Mutations in an antibody Fv modelled against ribosomal protein uL23

Target, large ribosomal subunit protein uL23 from unclassified Candidatus Dependentiae: MELNIYDIIKRPVITSKSIELYKKLGKITLEVHTSANKTMIKDAVEKIWAVKVAGVGVVNLEGKVKTFARRDFKSSDRKKAIITLKQGYKIEIPGMLETMGAVESAGVEKEDN

Starting Fv, with heavy (H:) and light (L:) chains each numbered sequentially: VH: EVQLQQSGPVLVKPGASVKISCKASGYTFTDYYMHWVRQSNGKSLEWIGRIYPGSGITSYKHNFKDKASLTVDKSSSTAYMELHSLTSEDSAVYYCARESLNYWGQGTTLTVSS VL: QAVVTQESALTTSPGETVTLTCRSSTGPVTYIHYPNWVQEKPDHLFTGLIAGTDIRVPGVPARFSGSLIGDKAALTITGAQTEDEAIYFCALLVKPPYVFGGGTKLTVL

Predicted starting complex, target first:
Amino acid sequence: MELNIYDIIKRPVITSKSIELYKKLGKITLEVHTSANKTMIKDAVEKIWAVKVAGVGVVNLEGKVKTFARRDFKSSDRKKAIITLKQGYKIEIPGMLETMGAVESAGVEKEDN
Amino acid sequence: EVQLQQSGPVLVKPGASVKISCKASGYTFTDYYMHWVRQSNGKSLEWIGRIYPGSGITSYKHNFKDKASLTVDKSSSTAYMELHSLTSEDSAVYYCARESLNYWGQGTTLTVSS
Amino acid sequence: QAVVTQESALTTSPGETVTLTCRSSTGPVTYIHYPNWVQEKPDHLFTGLIAGTDIRVPGVPARFSGSLIGDKAALTITGAQTEDEAIYFCALLVKPPYVFGGGTKLTVL
Repeated sequence: MELNIYDIIKRPVITSKSIELYKKLGKITLEVHTSANKTMIKDAVEKIWAVKVAGVGVVNLEGKVKTFARRDFKSSDRKKAIITLKQGYKIEIPGMLETMGAVESAGVEKEDN
Repeated sequence: EVQLQQSGPVLVKPGASVKISCKASGYTFTDYYMHWVRQSNGKSLEWIGRIYPGSGITSYKHNFKDKASLTVDKSSSTAYMELHSLTSEDSAVYYCARESLNYWGQGTTLTVSS
Repeated sequence: QAVVTQESALTTSPGETVTLTCRSSTGPVTYIHYPNWVQEKPDHLFTGLIAGTDIRVPGVPARFSGSLIGDKAALTITGAQTEDEAIYFCALLVKPPYVFGGGTKLTVL
């Protein structure tokens, strides 16, 4: 059950909500391994980006039940982490701000797919 | 339209210092990192460092920590790189580039010649 | 010390699909290596194409797309045009930030 730091932190989450958190509050939203706890996530973020973490919030996303060929099955669970950095630290997330510029006038594009 | 306008070419002797400017327009200067990159011998790109103009937070590639100093002037939307103790190995084209390397200045050619 | 490796040169024809790759000596390229793709045209004209693996920079033509394929980052040009003849660099967020590959010279004949 040993996870390296690149198994713990999977990818950035880029949605209207996560972009707002990043821009307004400097908070970073990441998809993480479902078995990772806050301590593992904090350690991985600090090592990957050479920063100090003030807080980690986690959100567990339960897989959905879907029907195929008259049989039920469940899609994979996911976990997101919202990272708050200590004062004086900042992480650059390439692509985050560019996605903000792609929003059309009428609505917010869905980025979760 | 986003534009990054750099200062002109510089010819200096070894041991000199030089300050290269990068004037930004077309966006909110304080919201985006400014990166500095050099191209030696026409091929190799090398990342030097970055500065966040909103706070002045900098980071440098290890071998540039004593070579380069990054600053900004928020009132003129201008980023600066000062290069110290120049040698002929520092001859290159130097670029500013906005976060995430999406918009680049036109480059500043630095020639260090004895 | 990370080394980022790209094909030195590729040749394609107008209308063809071509894929450029970007490999790291440190292991598989992941989304948190944030592969960026940058185009250099003559007279040192640099333009960002792709940020963070697959995010197209605003204004970049839709024929440019980024992805991860196996252990590598990839830039795909679907329906290459003669104006796409250029040098393409990838940059990875490893230690230090933004280690660049050597660039791929794309020729469109």

All structures and effects reported here come from computational prediction of the interface, not from measurement.

H:Y33F/H:I57Q/L:Y34R/L:G52S yields a binder predicted to grip the target about as firmly as the starting design. H:Q57 trades contact with G88 (unprefixed residues are the target's) for Y89 and a hydrogen bond to the K90 backbone. L:R34 gains a salt bridge to E92 but gives up the tyrosine's contacts with P12, W49 and I93. The binder shifts and loses some contact with E98, so gains and losses may cancel. The starting design remains the running best.

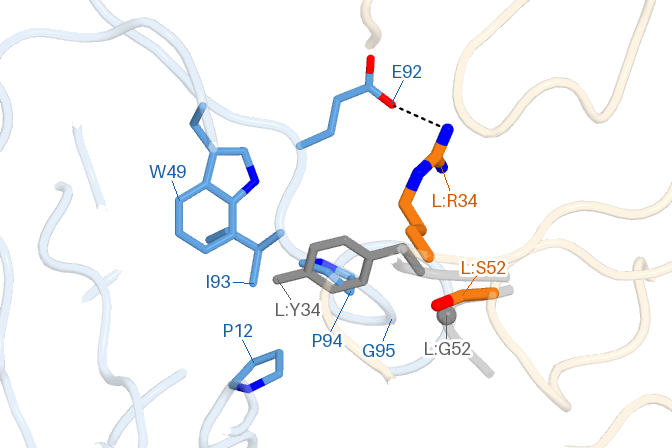
L:Y34R and L:G52S near P12, W49 and E92 to G95, with old side chains in gray, new ones in orange and target residues in blue. Here and below, any dashes link polar atoms that lie close in one sampled model; the description keeps to bonds found in a majority of the models.

The predicted outcome of H:Y52N/L:H33L/L:P58Y/L:L93G is a large loss of binding. Beforehand, H:Y52 rests against K90, L:H33 against Y6 and L:P58 against E98, while L:L93 grazes W49. The mutant cannot be placed reliably on the target, so its contacts offer no explanation.

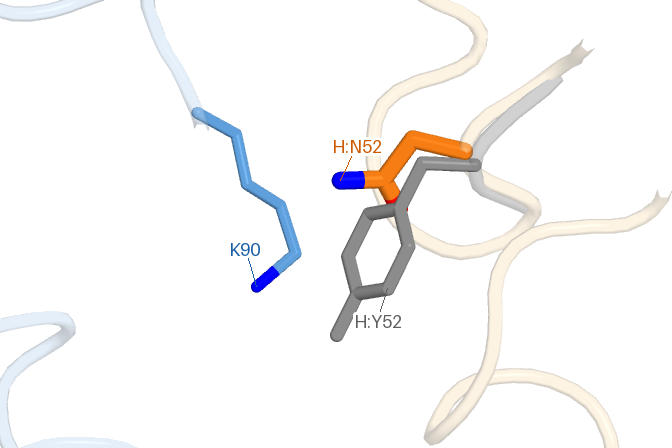
H:Y52N beside K90, with the mutant overlaid on the earlier pose.

Should L:I32P/L:Y34A/L:K95G be adopted, the target is expected to be held more tightly. L:P32 keeps Y6 and I9 and exchanges R11 for K10. L:A34 loses the tyrosine's packing, and L:G95 loses the lysine's hydrogen bond to the K47 backbone. Elsewhere, H:R50 and H:S55 gain hydrogen bonds to the backbones of W49 and G88, respectively, suggesting that less light-chain bulk lets the Fv settle better. This mutant becomes the running best.

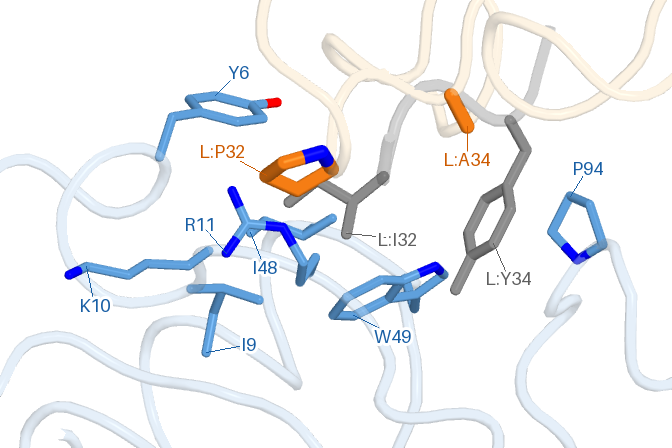
L:I32P and L:Y34A with Y6, I9, K10, R11, W49 and P94.

Computed affinity after L:P32I/L:V94Y stands above that of the running best. The restored isoleucine keeps the proline's contacts and adds R11, P12, I48 and W49, a largely hydrophobic surface suited to a branched aliphatic side chain. It reaches further than in the starting design, perhaps using room vacated by L:Y34. L:Y94 only brushes Y6 and I48, though its contribution cannot be separated. Both mutations are carried forward.

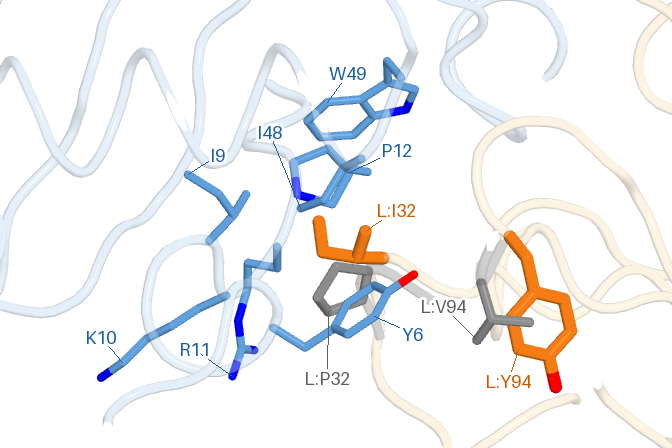
L:P32I and L:V94Y with Y6, I9 to P12, I48 and W49.

With H:Y52R/H:I57T/L:G95A in place, the target is predicted to be engaged far worse than by the running best. H:R52 puts a positive charge beside K90, where an aromatic ring lay against the lysine, and H:Y33 also loses K90. The smaller H:T57 no longer holds G88 and Y89. Repulsion and lost packing are plausible causes, while L:A95, like the glycine, only skims I48 and W49.

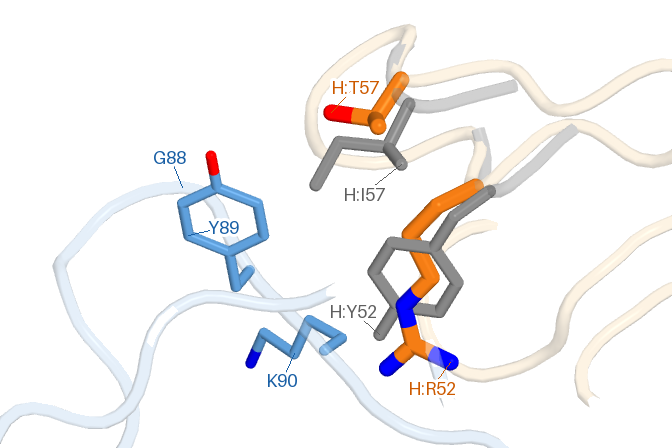
H:I57T and H:Y52R beside G88, Y89 and K90.

H:D31W/L:P58L yields a binder that, in the model, grips the target about as firmly as the running best. H:W31 makes no more of L97 than the aspartate does, and L:L58 exchanges the proline's contact with E98 for a glancing one with S105. Both positions appear peripheral, and neither mutation is kept.

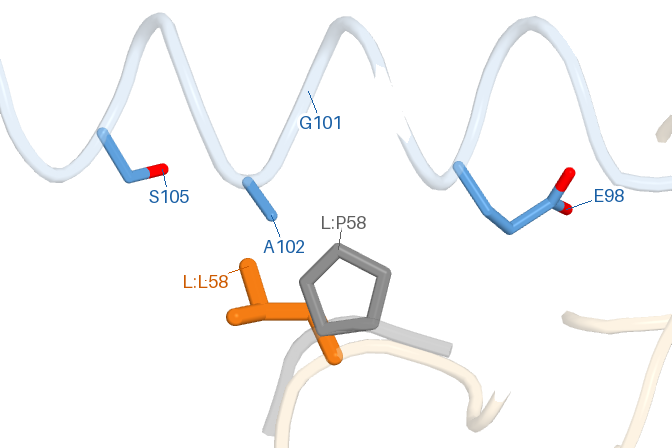
L:P58L with E98, G101, A102 and S105.

The outcome of H:R50H/H:Y52W/H:S100E/L:G95F is a large loss of predicted binding. H:H50 gives up the salt bridge to E92, and H:E100 replaces a serine hydrogen-bonded to E98 with a negative charge near both E92 and E98. This mismatch with an acidic surface probably outweighs the added contacts of H:W52 with G88 and Y89 and of L:F95 with K47 and I48.

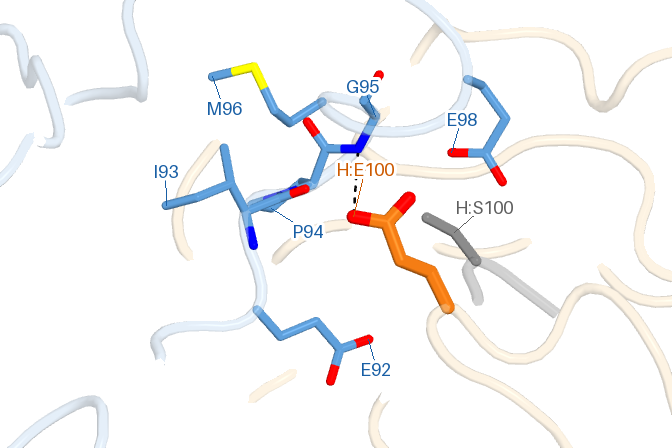
H:S100E beside E92 to M96 and E98.

Should L:I32S/L:A34R be adopted, the target is expected to be held much more weakly. L:S32 hydrogen-bonds to the I9 backbone but abandons K10, R11, P12 and W49. L:R34 extends beyond the alanine's contact with P94 to W49 and E92, and the binder moves, drawing H:S100 off P94 and G95. Since L:R34 also occurs in an earlier neutral mutant, loss of the isoleucine is the likelier cause, although the backgrounds differ.

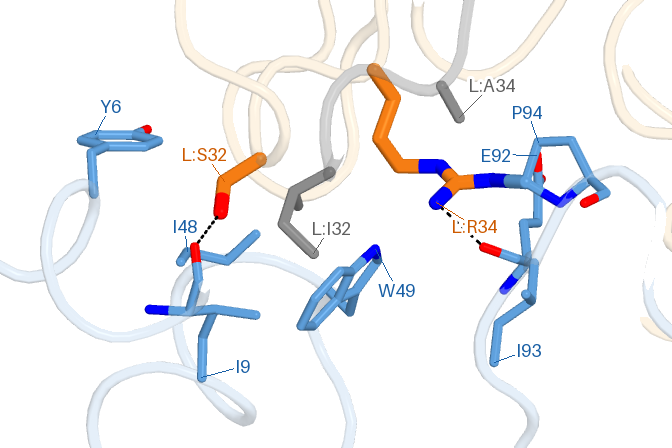
L:I32S and L:A34R with Y6, I9, I48, W49 and E92 to P94.

Predicted affinity after H:S100G/L:N36S/L:I55L/L:L93T stands above that of the running best. L:L55 retains G95 and also reaches T99. H:G100 sheds the serine's hydrogen bonds to G95 and E98, but H:R98 now forms a salt bridge with E98, possibly because glycine leaves room or flexibility. L:S36 and L:T93 withdraw from P94. No single mutation can be credited, and all four enter the running best.

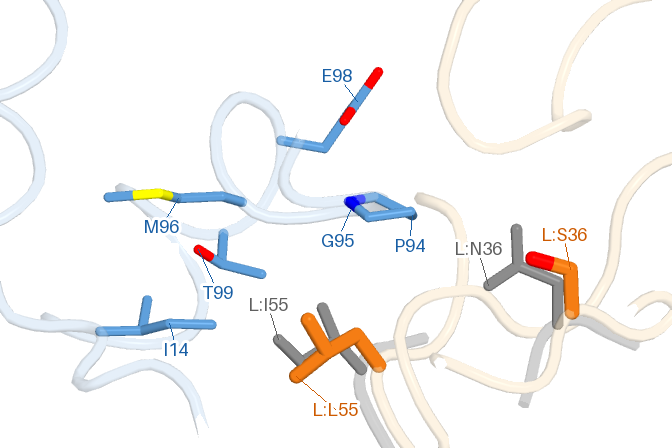
L:I55L and L:N36S with I14, P94 to M96, E98 and T99.

With L:A34V/L:L55V in place, modelled engagement of the target is far worse than by the running best. The shorter L:V55 keeps G95 but loses T99, while L:V34 meets P94 just as the alanine does. Lost reach may contribute, but so small a change in contacts does not fully explain the drop.

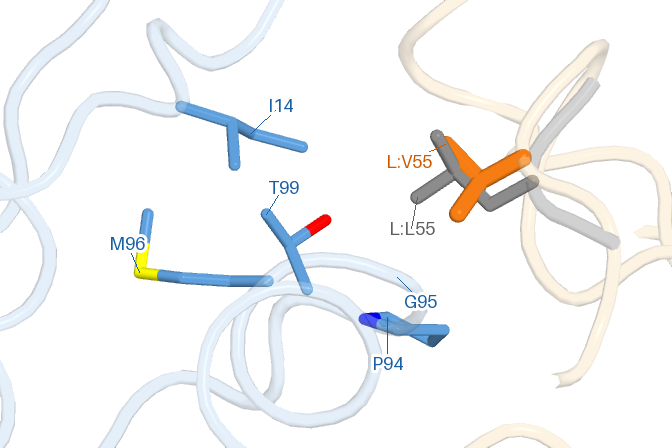
L:L55V with I14, P94 to M96 and T99.

H:Y33R/H:R50K yields a binder predicted to grip the target much less firmly than the running best. H:K50 preserves the salt bridge to E92. H:R33 gains a hydrogen bond to Y22, but replaces the tyrosine's packing against K90 with a nearby positive charge. As with H:Y52R, repulsion from this lysine is a reasonable inference.

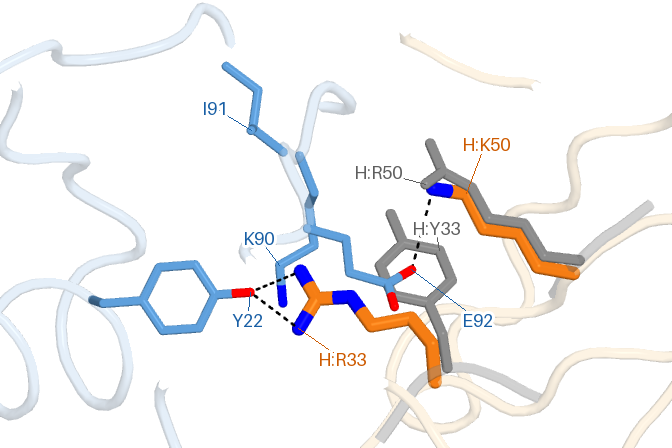
H:Y33R and H:R50K with Y22 and K90 to E92.

The computed outcome of H:Y33R/H:G100R/L:Y31F is a large loss of binding. In the running best, H:Y33 lies against K90 and E92, H:G100 skirts E92, P94 and G95, and L:Y31 meets R11. The mutant has no trustworthy placement, so repulsion at K90 and crowding around H:R100 remain conjectures.

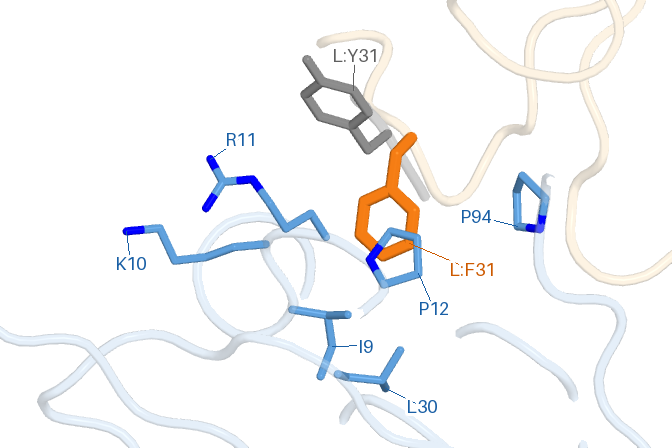
L:Y31F with target residues I9 to P12, L30 and P94.

Should H:H35R/L:I32V/L:G95Y be adopted, the predicted hold on the target will be far weaker. H:R35 turns a hydrogen bond with E92 into a salt bridge, but L:Y98 loses its own bond to that glutamate. The shorter L:V32 gives up K10 and R11, while L:Y95 presses against I48 and W49. A disturbed E92 network and reduced coverage by L:V32 may outweigh the new contacts.

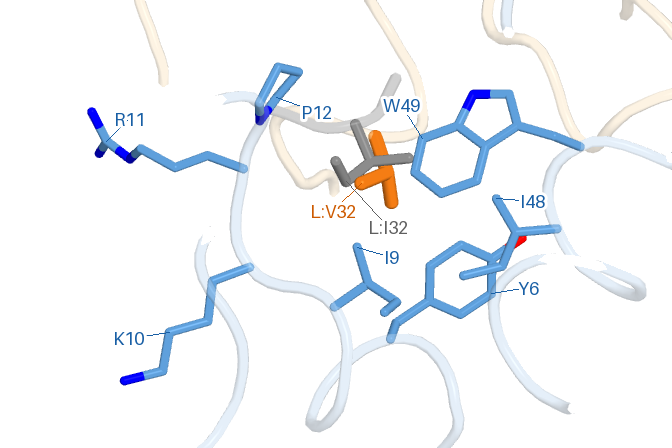
L:I32V with Y6, I9 to P12, I48 and W49.

Modelled affinity after H:G100H/L:T30M/L:G95M stands far below that of the running best. Where the glycines make only faint contact, H:H100 lies along E92 to P94 and L:M95 meets I5, Y6, K47 and I48. L:M30 stays marginal. The binder is displaced, however: H:R98 and H:N102 lose E98, and L:Y31 loses R11. The added bulk seems to gain local contacts at the expense of the overall fit.

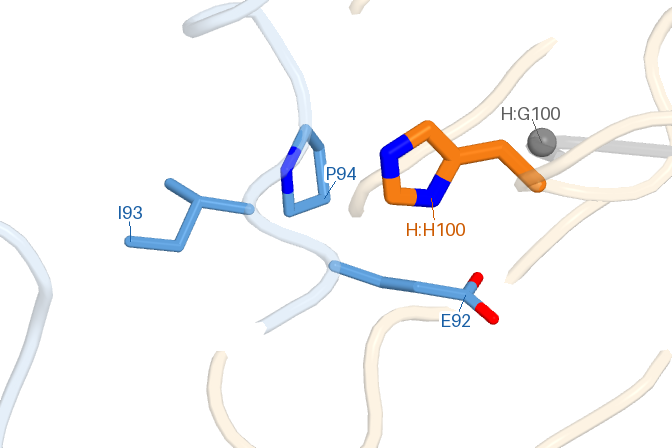
H:G100H beside E92, I93 and P94, with the previous binder overlaid on the new pose.

With H:G100S/L:L55I/L:T93L/L:G95K in place, the target is predicted to be engaged far worse than by the running best. Each mutation restores a starting residue. H:S100 regains its hydrogen bonds to G95 and E98, L:L93 returns to P94, and L:K95 rests on I48. Against this, L:I55 loses T99, L:I32 loses I48 and L:Y98 loses its bond to E92. The lysine may crowd its neighbours, but its effect is not isolated.

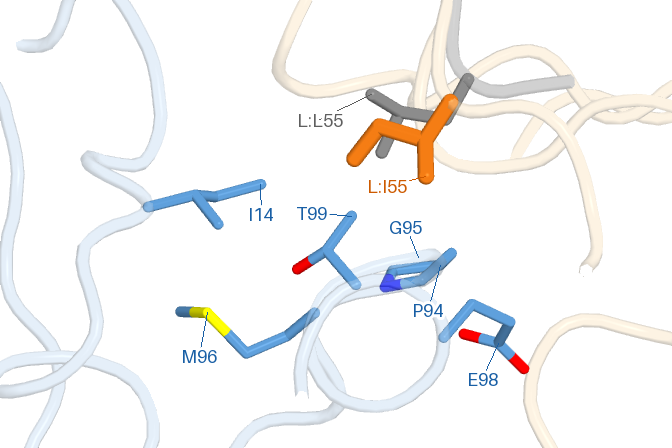
L:L55I with I14, P94 to M96, E98 and T99.

The best design overall carries H:S100G/L:Y34A/L:N36S/L:I55L/L:L93T/L:V94Y/L:K95G. It is predicted to bind far better than the starting design, with a confidently modelled interface.

Its sequence is: VH: EVQLQQSGPVLVKPGASVKISCKASGYTFTDYYMHWVRQSNGKSLEWIGRIYPGSGITSYKHNFKDKASLTVDKSSSTAYMELHSLTSEDSAVYYCAREGLNYWGQGTTLTVSS VL: QAVVTQESALTTSPGETVTLTCRSSTGPVTYIHAPSWVQEKPDHLFTGLIAGTDLRVPGVPARFSGSLIGDKAALTITGAQTEDEAIYFCALTYGPPYVFGGGTKLTVL

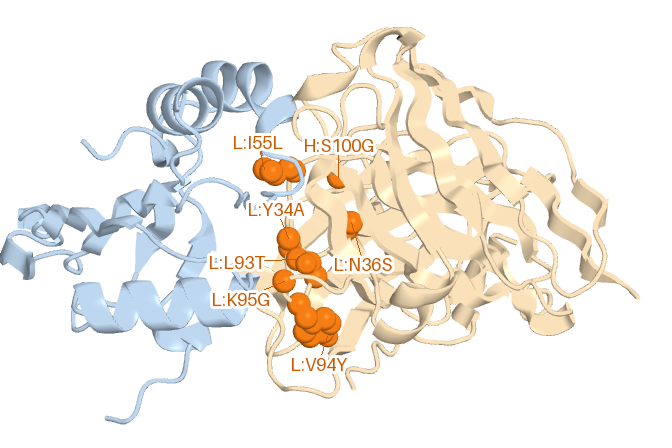
The final complex, with the target in pale blue, the binder in pale orange and side chains that differ from the start as orange spheres.

The predictions favor a binder that covers the target's hydrophobic patch and pairs with its two interface glutamates. L:I32 supplies the aliphatic side chain spanning Y6, I9, K10, R11, I48 and W49, flanked by the rings of L:Y31 and L:H33. E92 takes a salt bridge from H:R50 and hydrogen bonds from H:H35 and L:Y98, while E98 pairs with H:R98 and H:N102. Uncharged aromatics at H:33 and H:52 suit K90, H:I57 covers Y89, and leucine at L:55 reaches T99 where isoleucine and valine do not.

The predictions also favor alanine at L:34 and glycine at L:95 and H:100. They disfavor positive charge beside K90, added negative charge near E92 and E98, shortening L:I32, and bulk that adds contacts while disrupting existing ones. Because every mutant combines several mutations, these preferences are inferences about individual positions, strongest where the same pattern recurs.